# Substitutions in a minibinder against a HicB-related protein

The target is a HicB-related protein from Enterobacterales, possibly a single domain of it: MSKPSAPNTLEIAGQPAVISYVSELGAFRGKFLGLAGYCDFVSDSIQGLKKEGVISLREYLDDCSAAGIEPYTK

The starting design is a 90-residue minibinder: SEKLLARAVRRNLRAFAEGRLGLSPEQFVRYFSSRYNVDRDDARELLEEVEELKEEGEFTTERIEEVLERLGREHEGFFRRIFRALEALQ

The predicted pose of the binder on its target:
């Protein structure tokens, strides 16, 4: 059996994220895995996407803490 | 949670307005519309309001939330959902 073919996955600030290029946008999208809420991010470059991912995750965790919401699935 | 949705919307608007994404306004409208299932005209109106805040030097988290609240009072659908989510955080 072969491994599943999947979009690129990167670890950003300790959290895995799925990254894909969306040609209609001319941009890269990222979505963190294992989060209970919305933490999607976008950039015109991979380097920018990694930086934006760090910011997005930090703010997401802060928002969850302020709202008393568990940030991770399970 | 609707609370997290409103905050995610704010985060993406701020990132765009600060020039971090490298996207044109129309690219961001397409992203926003697709991501949040929002009519493109509504997404475009939101961006116009945000860009006005930026030009005025009044670009803060509070001002972005005020724009979202105003649009939620004036529009049905997505912005109404965001408005209700922002009220619930109070």
């Amino acid at each position: 059996m072969s491994k599943p073919s999947a979009p690129n996955t990167l670890e950003i600030a300790g959290q895995p994220a799925v990254i894909s290029y969306v040609s209609e946008l001319g941009a890269f999208r990222g979505k963190f895995l294992g989060l209970a809420g919305y933490c999607d991010f976008v950039s015109d470059s991979i380097q920018g996407l990694k930086k934006e991912g760090v910011i997005s995750l930090r703010e997401y965790l802060d928002d969850c803490s302020a709202a008393g919401i568990e940030p991770y699935t399970k | 949670s609707e609370k997290l949705l409103a905050r995610a919307v704010r985060r993406n608007l701020r990132a765009f307005a600060e020039g971090r994404l490298g996207l044109s306004p129309e690219q961001f409208v397409r992203y926003f519309s697709s991501r949040y299932n929002v009519d493109r005209d509504d997404a475009r109106e939101l961006l116009e309001e945000v860009e006005e805040l930026k030009e005025e030097g009044e670009f803060t988290t509070e001002r972005i939330e005020e724009v979202l609240e105003r649009l939620g009072r004036e529009h049905e659908g997505f912005f109404r959902r965001i408005f209700r989510a922002l009220e619930a955080l109070q």

The site spans the target's strands around R29 and D40 to S43, a helix carrying E52, E59 and D63, and loop residues such as L25 and Y38. The binder meets it with helix 1, helix 2 and the loop between them.

Every structure and effect described here is computed, not measured. Each variant makes one substitution in the incumbent, the best design so far, and is compared with it.

## The target's strands and their margins

Q: What does Q27R do in the binder's helix 2?

A: The variant is predicted to bind worse, and the starting design remains the incumbent. Arginine keeps glutamine's hydrogen bond to the backbone of target L25 and also leans against that residue. Nearby, binder Y31 loses its contact with target R29. That disturbance may outweigh the added packing.

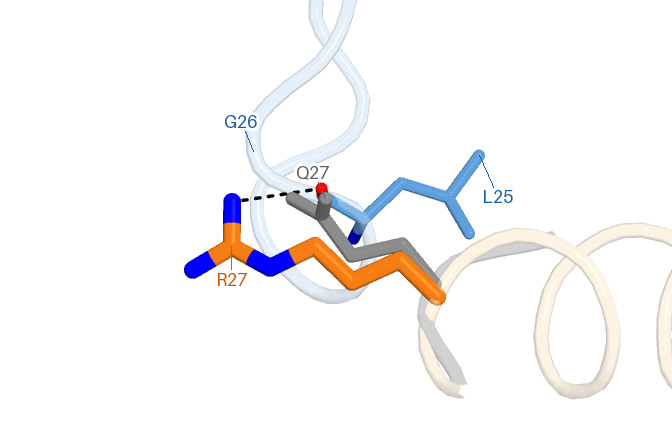
Q27R beside target L25 and G26, with the old side chain in gray, the new one in orange and target residues in blue. Each close-up shows one of several predicted models, with close polar atoms joined by dashes; only those that persist from model to model count as bonds in the text.

Q: How does N12H, in helix 1, fare?

A: It is predicted to improve binding and is carried forward. Asparagine only grazes target D40 and F41, whereas histidine rests against D40 and hydrogen-bonds to its backbone. Binder Y31 also gains a hydrogen bond to D40. The ring plausibly has the reach and polarity to engage this strand's backbone.

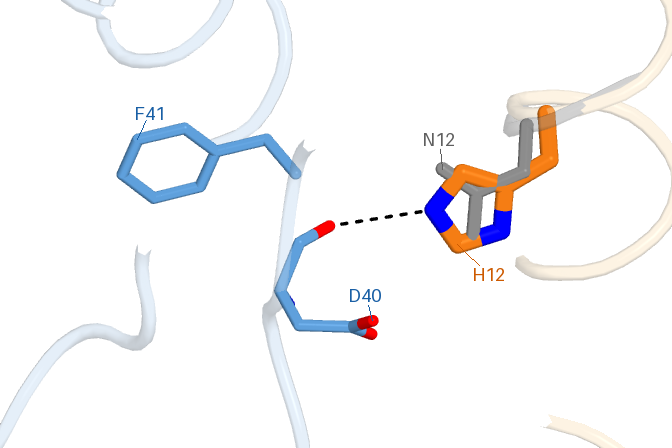
N12H with target D40 and F41.

Q: What follows from R20N in the binder's loop?

A: This variant is a far poorer predicted binder and is dropped. Arginine forms a salt bridge with target E52 and lies against target I55, while the short, neutral asparagine holds no lasting contact. Binder L23 picks up target S43, but that seems small compensation for losing both charge pairing and packing.

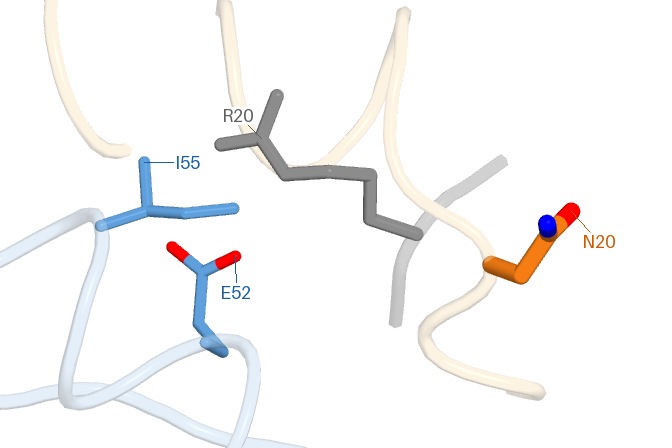
R20N with target E52 and I55.

Q: What happens with Y31F in helix 2?

A: Predicted binding is about the same, so the incumbent keeps tyrosine. Phenylalanine sits against target L25, R29 and V42 just as tyrosine does, but has no hydroxyl for the hydrogen bond to target D40. That bond appears to be dispensable.

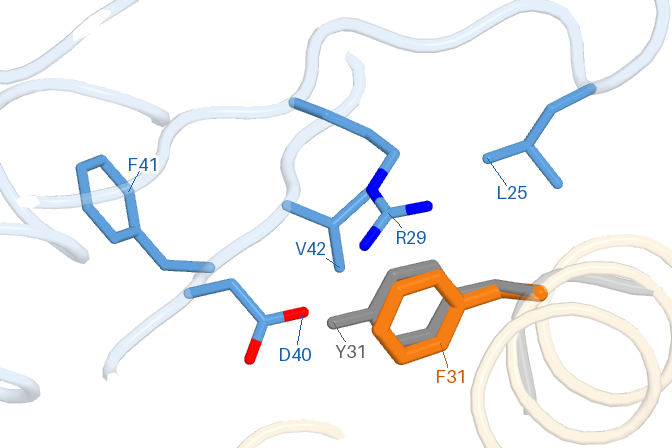
Y31F among target L25, R29, D40, F41 and V42.

## Helix 1, the loop and beyond

Q: What is the effect of R11Q in helix 1?

A: The predicted stability of the complex is essentially unchanged, and arginine stays. Arginine lies along target E59 and Y60 and makes a salt bridge with target D63. Glutamine instead contacts target S56 and E59, hydrogen-bonding to the backbone of S56 and to E59. Meanwhile, binder R7 gains contact with target Y60 and a hydrogen bond to the backbone of target Y38. The new polar network seems to make up for the lost salt bridge.

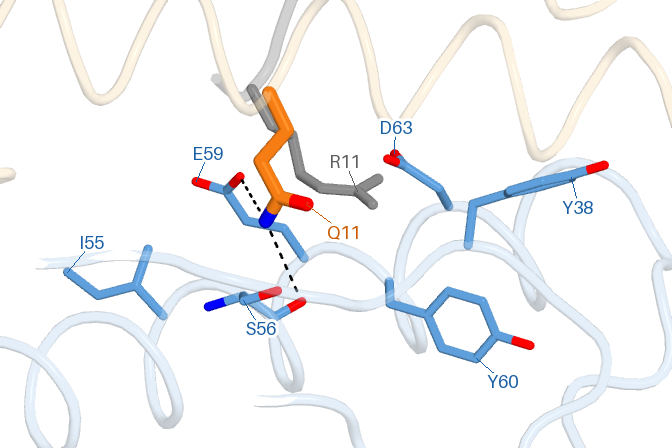
R11Q with target Y38, S56, E59, Y60 and D63.

Q: How does the loop respond to L21Y?

A: The substitution is predicted to destabilize the complex and is not kept. Like leucine, tyrosine sits against target V42 and E52, and the backbone hydrogen bond to target D44 survives. Binder R20 even adds packing with target E52 and a salt bridge with target E59. However, binder L23 loses target D44 and binder Y31 loses target R29, suggesting that the ring unsettles its neighbours.

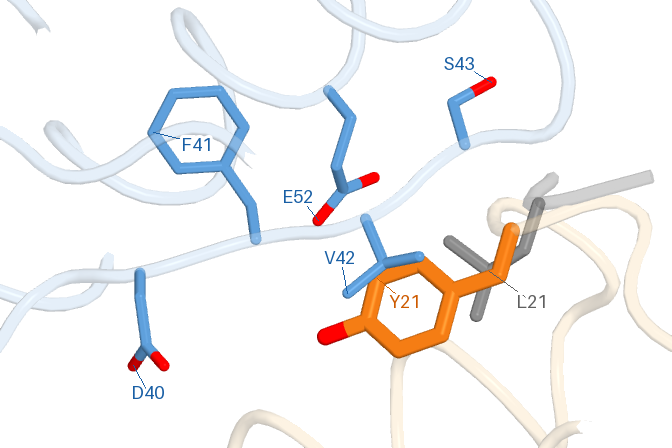
L21Y with target V42, S43 and E52.

Q: What about L4K, near the start of helix 1?

A: It is predicted to bind about as well as the incumbent, which stands. Leucine covers target C64 and I69, whereas lysine lies against target Y38 and hydrogen-bonds to the backbone of target A36. Binder R20 gains a salt bridge with target E59, while binder R7 loses its own with target D63. Binder Y31 gives up its bond to target D40, and binder R35 its contact with target Y38. The gains and losses apparently cancel.

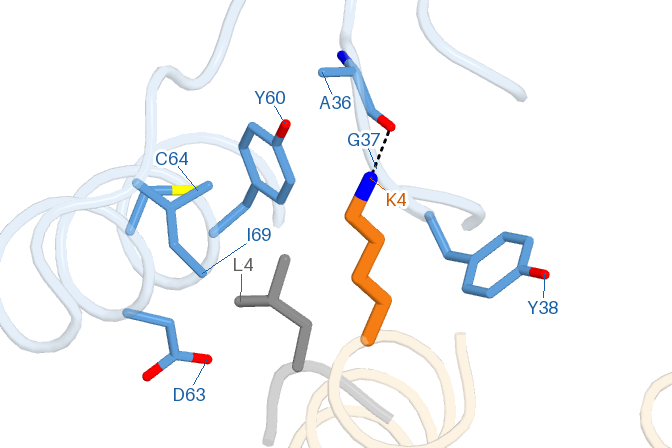
L4K with target A36, Y38, C64 and I69.

Q: What comes of E69R in the binder's helix 4?

A: The variant is a better predicted binder and becomes the incumbent, now carrying N12H + E69R. Neither side chain makes steady contact with the target, and the only interface change is the loss of the salt bridge from binder R7 to target D63. The contacts do not explain the gain. A more positive binder might suit this acidic site, or the substitution might affect the binder's own fold, but both are conjecture.

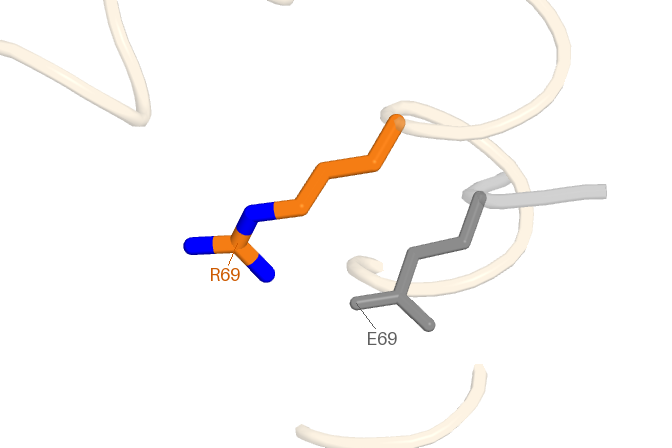
E69R, with no target residue close enough to be drawn.

Q: And L21F, back in the loop?

A: It is predicted to impair binding severely, so leucine stays. Phenylalanine retains the contacts with target V42 and E52 and the backbone bond to target D44. Binder R7 and R20 gain salt bridges with target D63 and E59, respectively, but binder L4 loses target D63 and binder L23 again loses target D44. Both aromatic substitutions suggest that a branched aliphatic side chain fits better than a flat ring, though the contacts leave unclear why phenylalanine costs more.

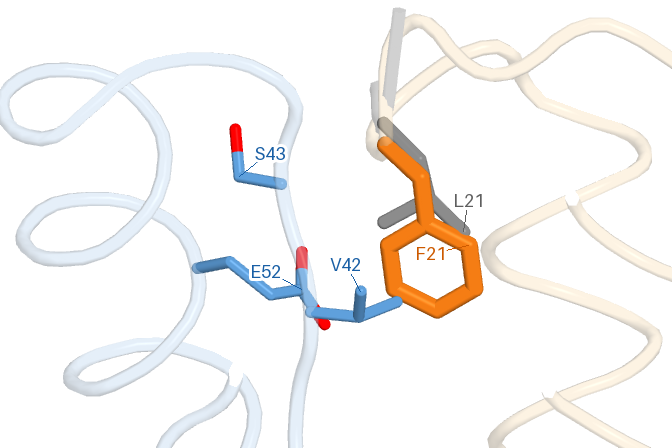
L21F with target V42, S43 and E52.

## The binder's N-terminal end

Q: What does S1A do at the very start of the chain?

A: The variant is predicted to bind worse and is set aside. Serine only brushes target A36 and I69, and alanine only brushes target A36 and Y38, so the contacts offer little explanation. Serine often caps the beginning of a helix, and losing such a cap is one possible cause.

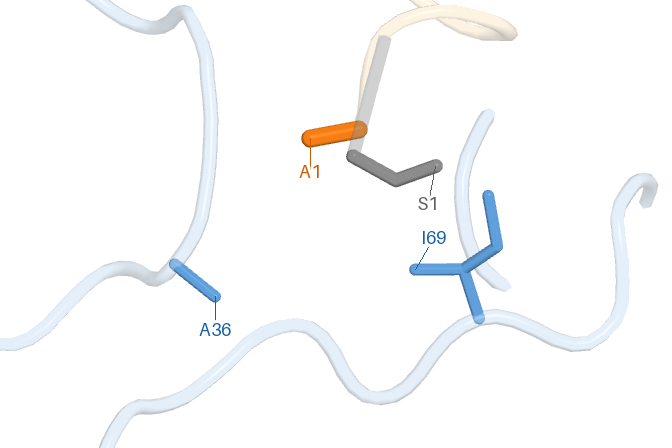
S1A near target A36 and I69.

Q: How does L5R fare in helix 1?

A: It makes a poorer predicted binder, and the incumbent is unchanged. Leucine touches target Y38 in the starting design but has no steady target contact in the incumbent, and arginine makes none either. Binder R7 regains its salt bridge with target D63, while binder R35 comes close to target R29. Repulsion between these last two could contribute, but the cause is uncertain.

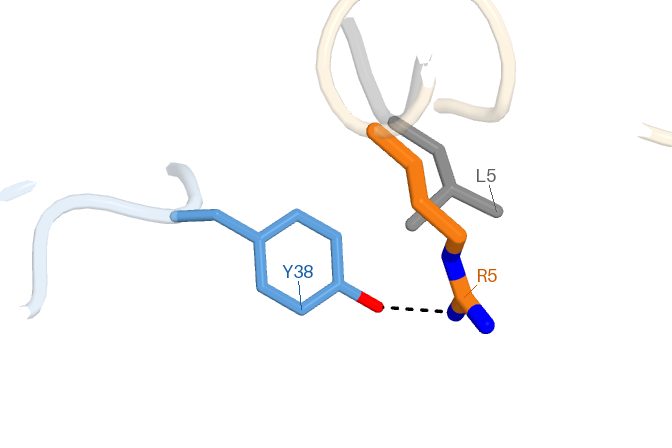
L5R near target Y38.

Q: What is the result of A8W, one turn further along?

A: Tryptophan is predicted to destabilize the complex and is not adopted. Alanine scarcely reaches target Y38, whereas tryptophan presses against target Y38 and Y60 and hydrogen-bonds to the Y38 backbone. Binder R7 and R11 also gain salt bridges with target D63 and E59, respectively. Despite these additions, the bulky ring may keep helix 1 from seating comfortably.

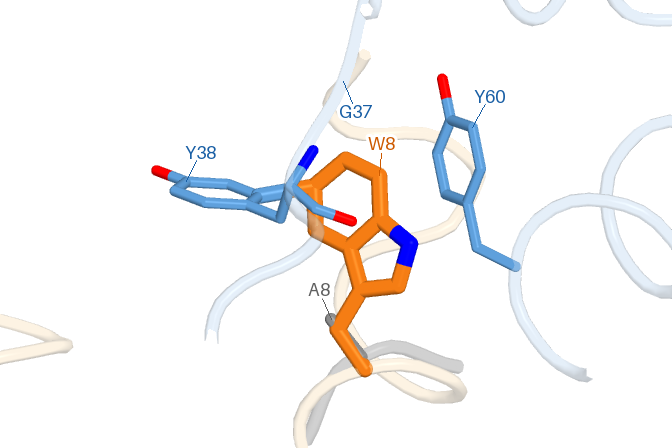
A8W with target G37, Y38 and Y60.

## Helix 2 and the patch around target Y38

Q: What does Q27K do in helix 2?

A: Predicted binding hardly changes, and glutamine is retained. Lysine exchanges the hydrogen bond to the backbone of target L25 for packing against that residue, and binder L23 loses contact with target D44. The hydrogen bond therefore seems optional. Since lysine is tolerated, positive charge alone is unlikely to explain the arginine result at this position.

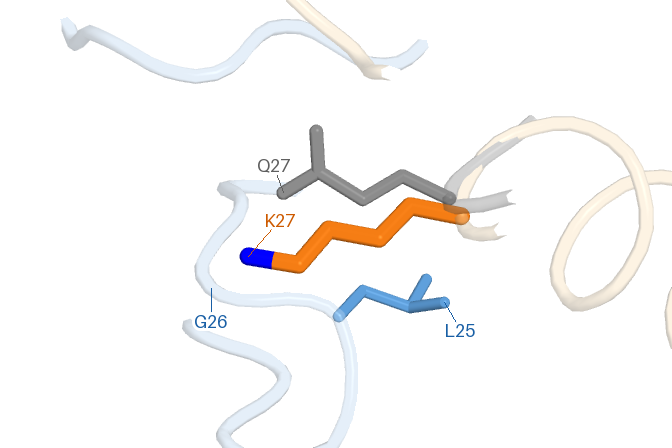
Q27K with target L25 and G26.

Q: And L5K, in helix 1?

A: This substitution is predicted to impair binding and is discarded. Neither leucine nor lysine holds a steady target contact. Binder R7 recovers its salt bridge with target D63, while binder L4 loses contact with that residue. With both basic side chains faring worse, leucine may be helping to position helix 1, although the contacts do not show how.

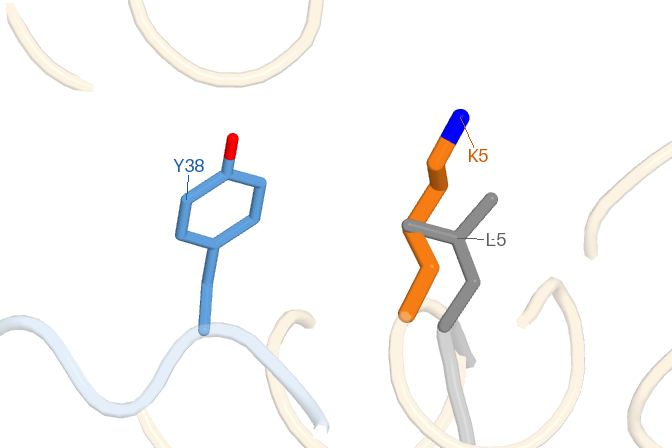
L5K near target Y38.

Q: What happens with Y31A in helix 2?

A: The variant is predicted to bind much worse, so tyrosine remains. The ring spans target L25, R29 and V42, but alanine reaches only L25. Binder L23 also loses target V42 and D44. Taken with the neutral Y31F result, this suggests that the ring is what matters, covering the strand surface and supporting the adjacent loop.

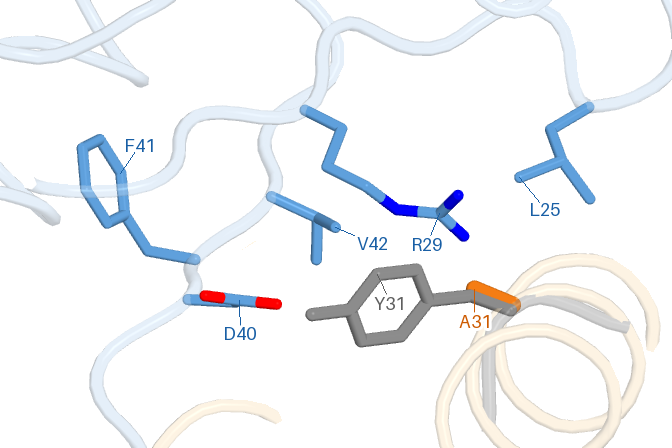
Y31A among target L25, R29, D40, F41 and V42.

Q: What about S33A, in the same helix?

A: It is about as good a predicted binder as the incumbent, which stays. Neither serine nor alanine engages the target, and the only difference at the interface is the return of the salt bridge between binder R7 and target D63. That bridge appears in both neutral and poorer variants, so it seems a weak guide to the outcome.

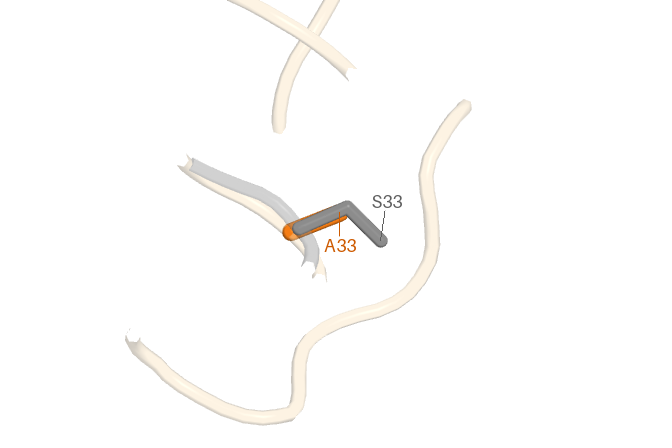
S33A, with no target residue near enough to be drawn.

## The middle of helix 1

Q: What follows from R11D?

A: It is predicted to destabilize the complex greatly and is rejected. In the incumbent, arginine hydrogen-bonds to the backbone of target Y38, lies along target E59 and Y60, and pairs with target D63. The aspartate variant has no reliably modelled binding arrangement, so its contacts cannot be described. A short acidic side chain would probably forfeit those interactions and be repelled by E59 and D63.

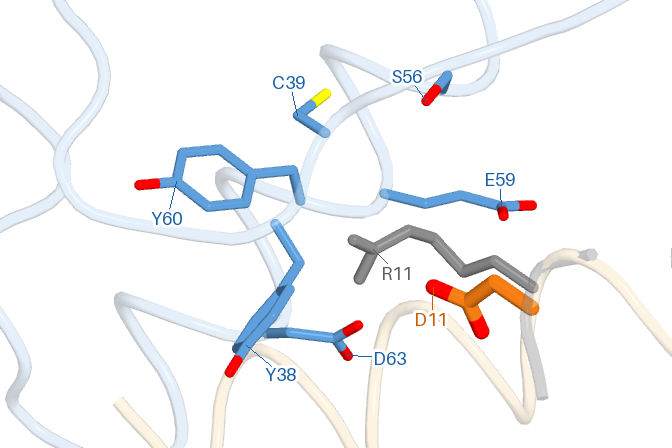
R11D laid onto the incumbent's pose, with target Y38, S56, E59, Y60 and D63.

Q: How does A8Y fare?

A: Binding is predicted to be far worse, and alanine is kept. Where alanine only skims target Y38, tyrosine lies against target Y38 and C39 and hydrogen-bonds to the backbone of target D40. Binder R11 adds a salt bridge with target E59. As with tryptophan, extra contacts accompany a poorer result, which suggests little room for a ring. Size cannot be the whole story, since the smaller tyrosine costs more.

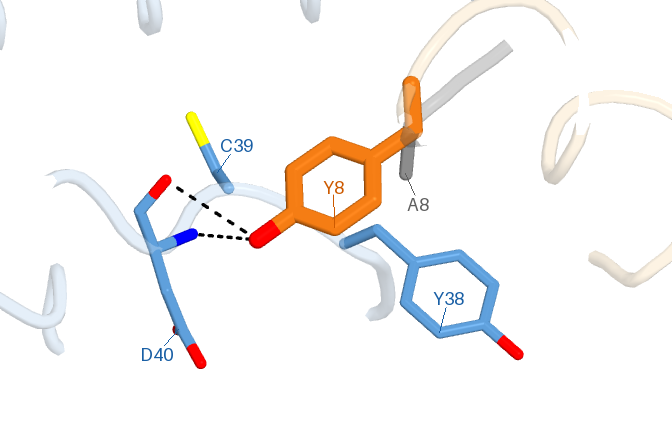
A8Y with target Y38, C39 and D40.

Q: What is the effect of R11M?

A: Methionine gives a poorer predicted binder, and the incumbent holds. It touches only target S56, giving up arginine's contacts with target Y38, E59, Y60 and D63. Binder R7 regains its salt bridge with target D63, and binder R20 adds packing with target E52. Across the substitutions here, the position seems to need a side chain that can donate hydrogen bonds, as arginine and glutamine can but methionine and aspartate cannot.

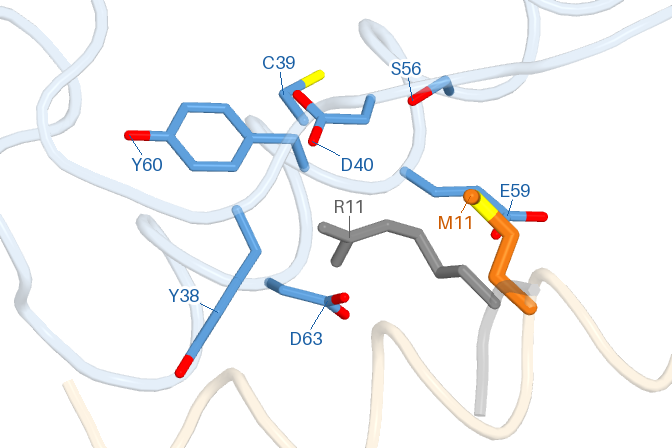
R11M with target Y38, S56, E59, Y60 and D63.

## What the target wants from a binder

The best design overall carries N12H + E69R. It is predicted to bind far better than the starting design, and its interface is modelled with confidence.

Its sequence is: SEKLLARAVRRHLRAFAEGRLGLSPEQFVRYFSSRYNVDRDDARELLEEVEELKEEGEFTTERIEEVLRRLGREHEGFFRRIFRALEALQ

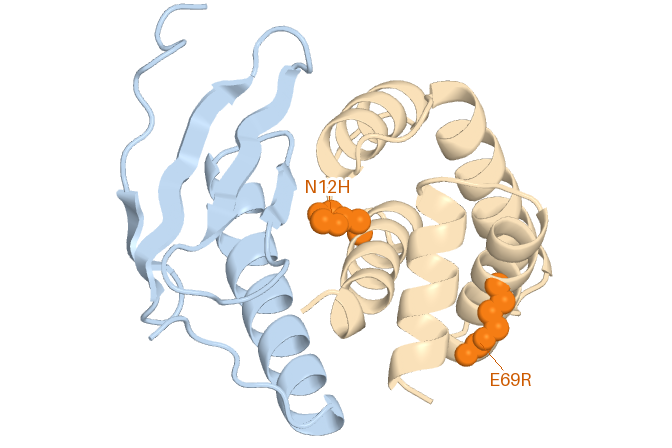
The whole final complex, with the target in pale blue, the binder in pale orange and the side chains that differ from the start as orange spheres.

Along the target's acidic helix, the predictions favor long, polar side chains. Binder R20 pairs with target E52 and covers I55, and binder position 11 suits arginine or glutamine near target E59. Binder R10 also pairs with target D63, though its contribution is untested.

On the strands, they favor histidine at binder position 12 to meet the backbone of target D40, leucine at 21 against target V42, and an aromatic ring at 31 over target L25, R29 and V42. The loop's backbone bond to target D44 and the salt bridge from binder R35 to target D40 complete this side of the modelled interface.

At the edges and beyond, the predictions favor binder S1, L5, a small residue at 8 and R69, for less certain reasons. They tolerate lysine at binder positions 4 and 27 and alanine at 33.

They disfavor shortening binder R20 or stripping the ring from Y31, aromatic rings at 8 or 21, aspartate or methionine at 11, basic residues at 5 and arginine at 27. Above all, they favor side chains that fit the site over those that merely add contacts.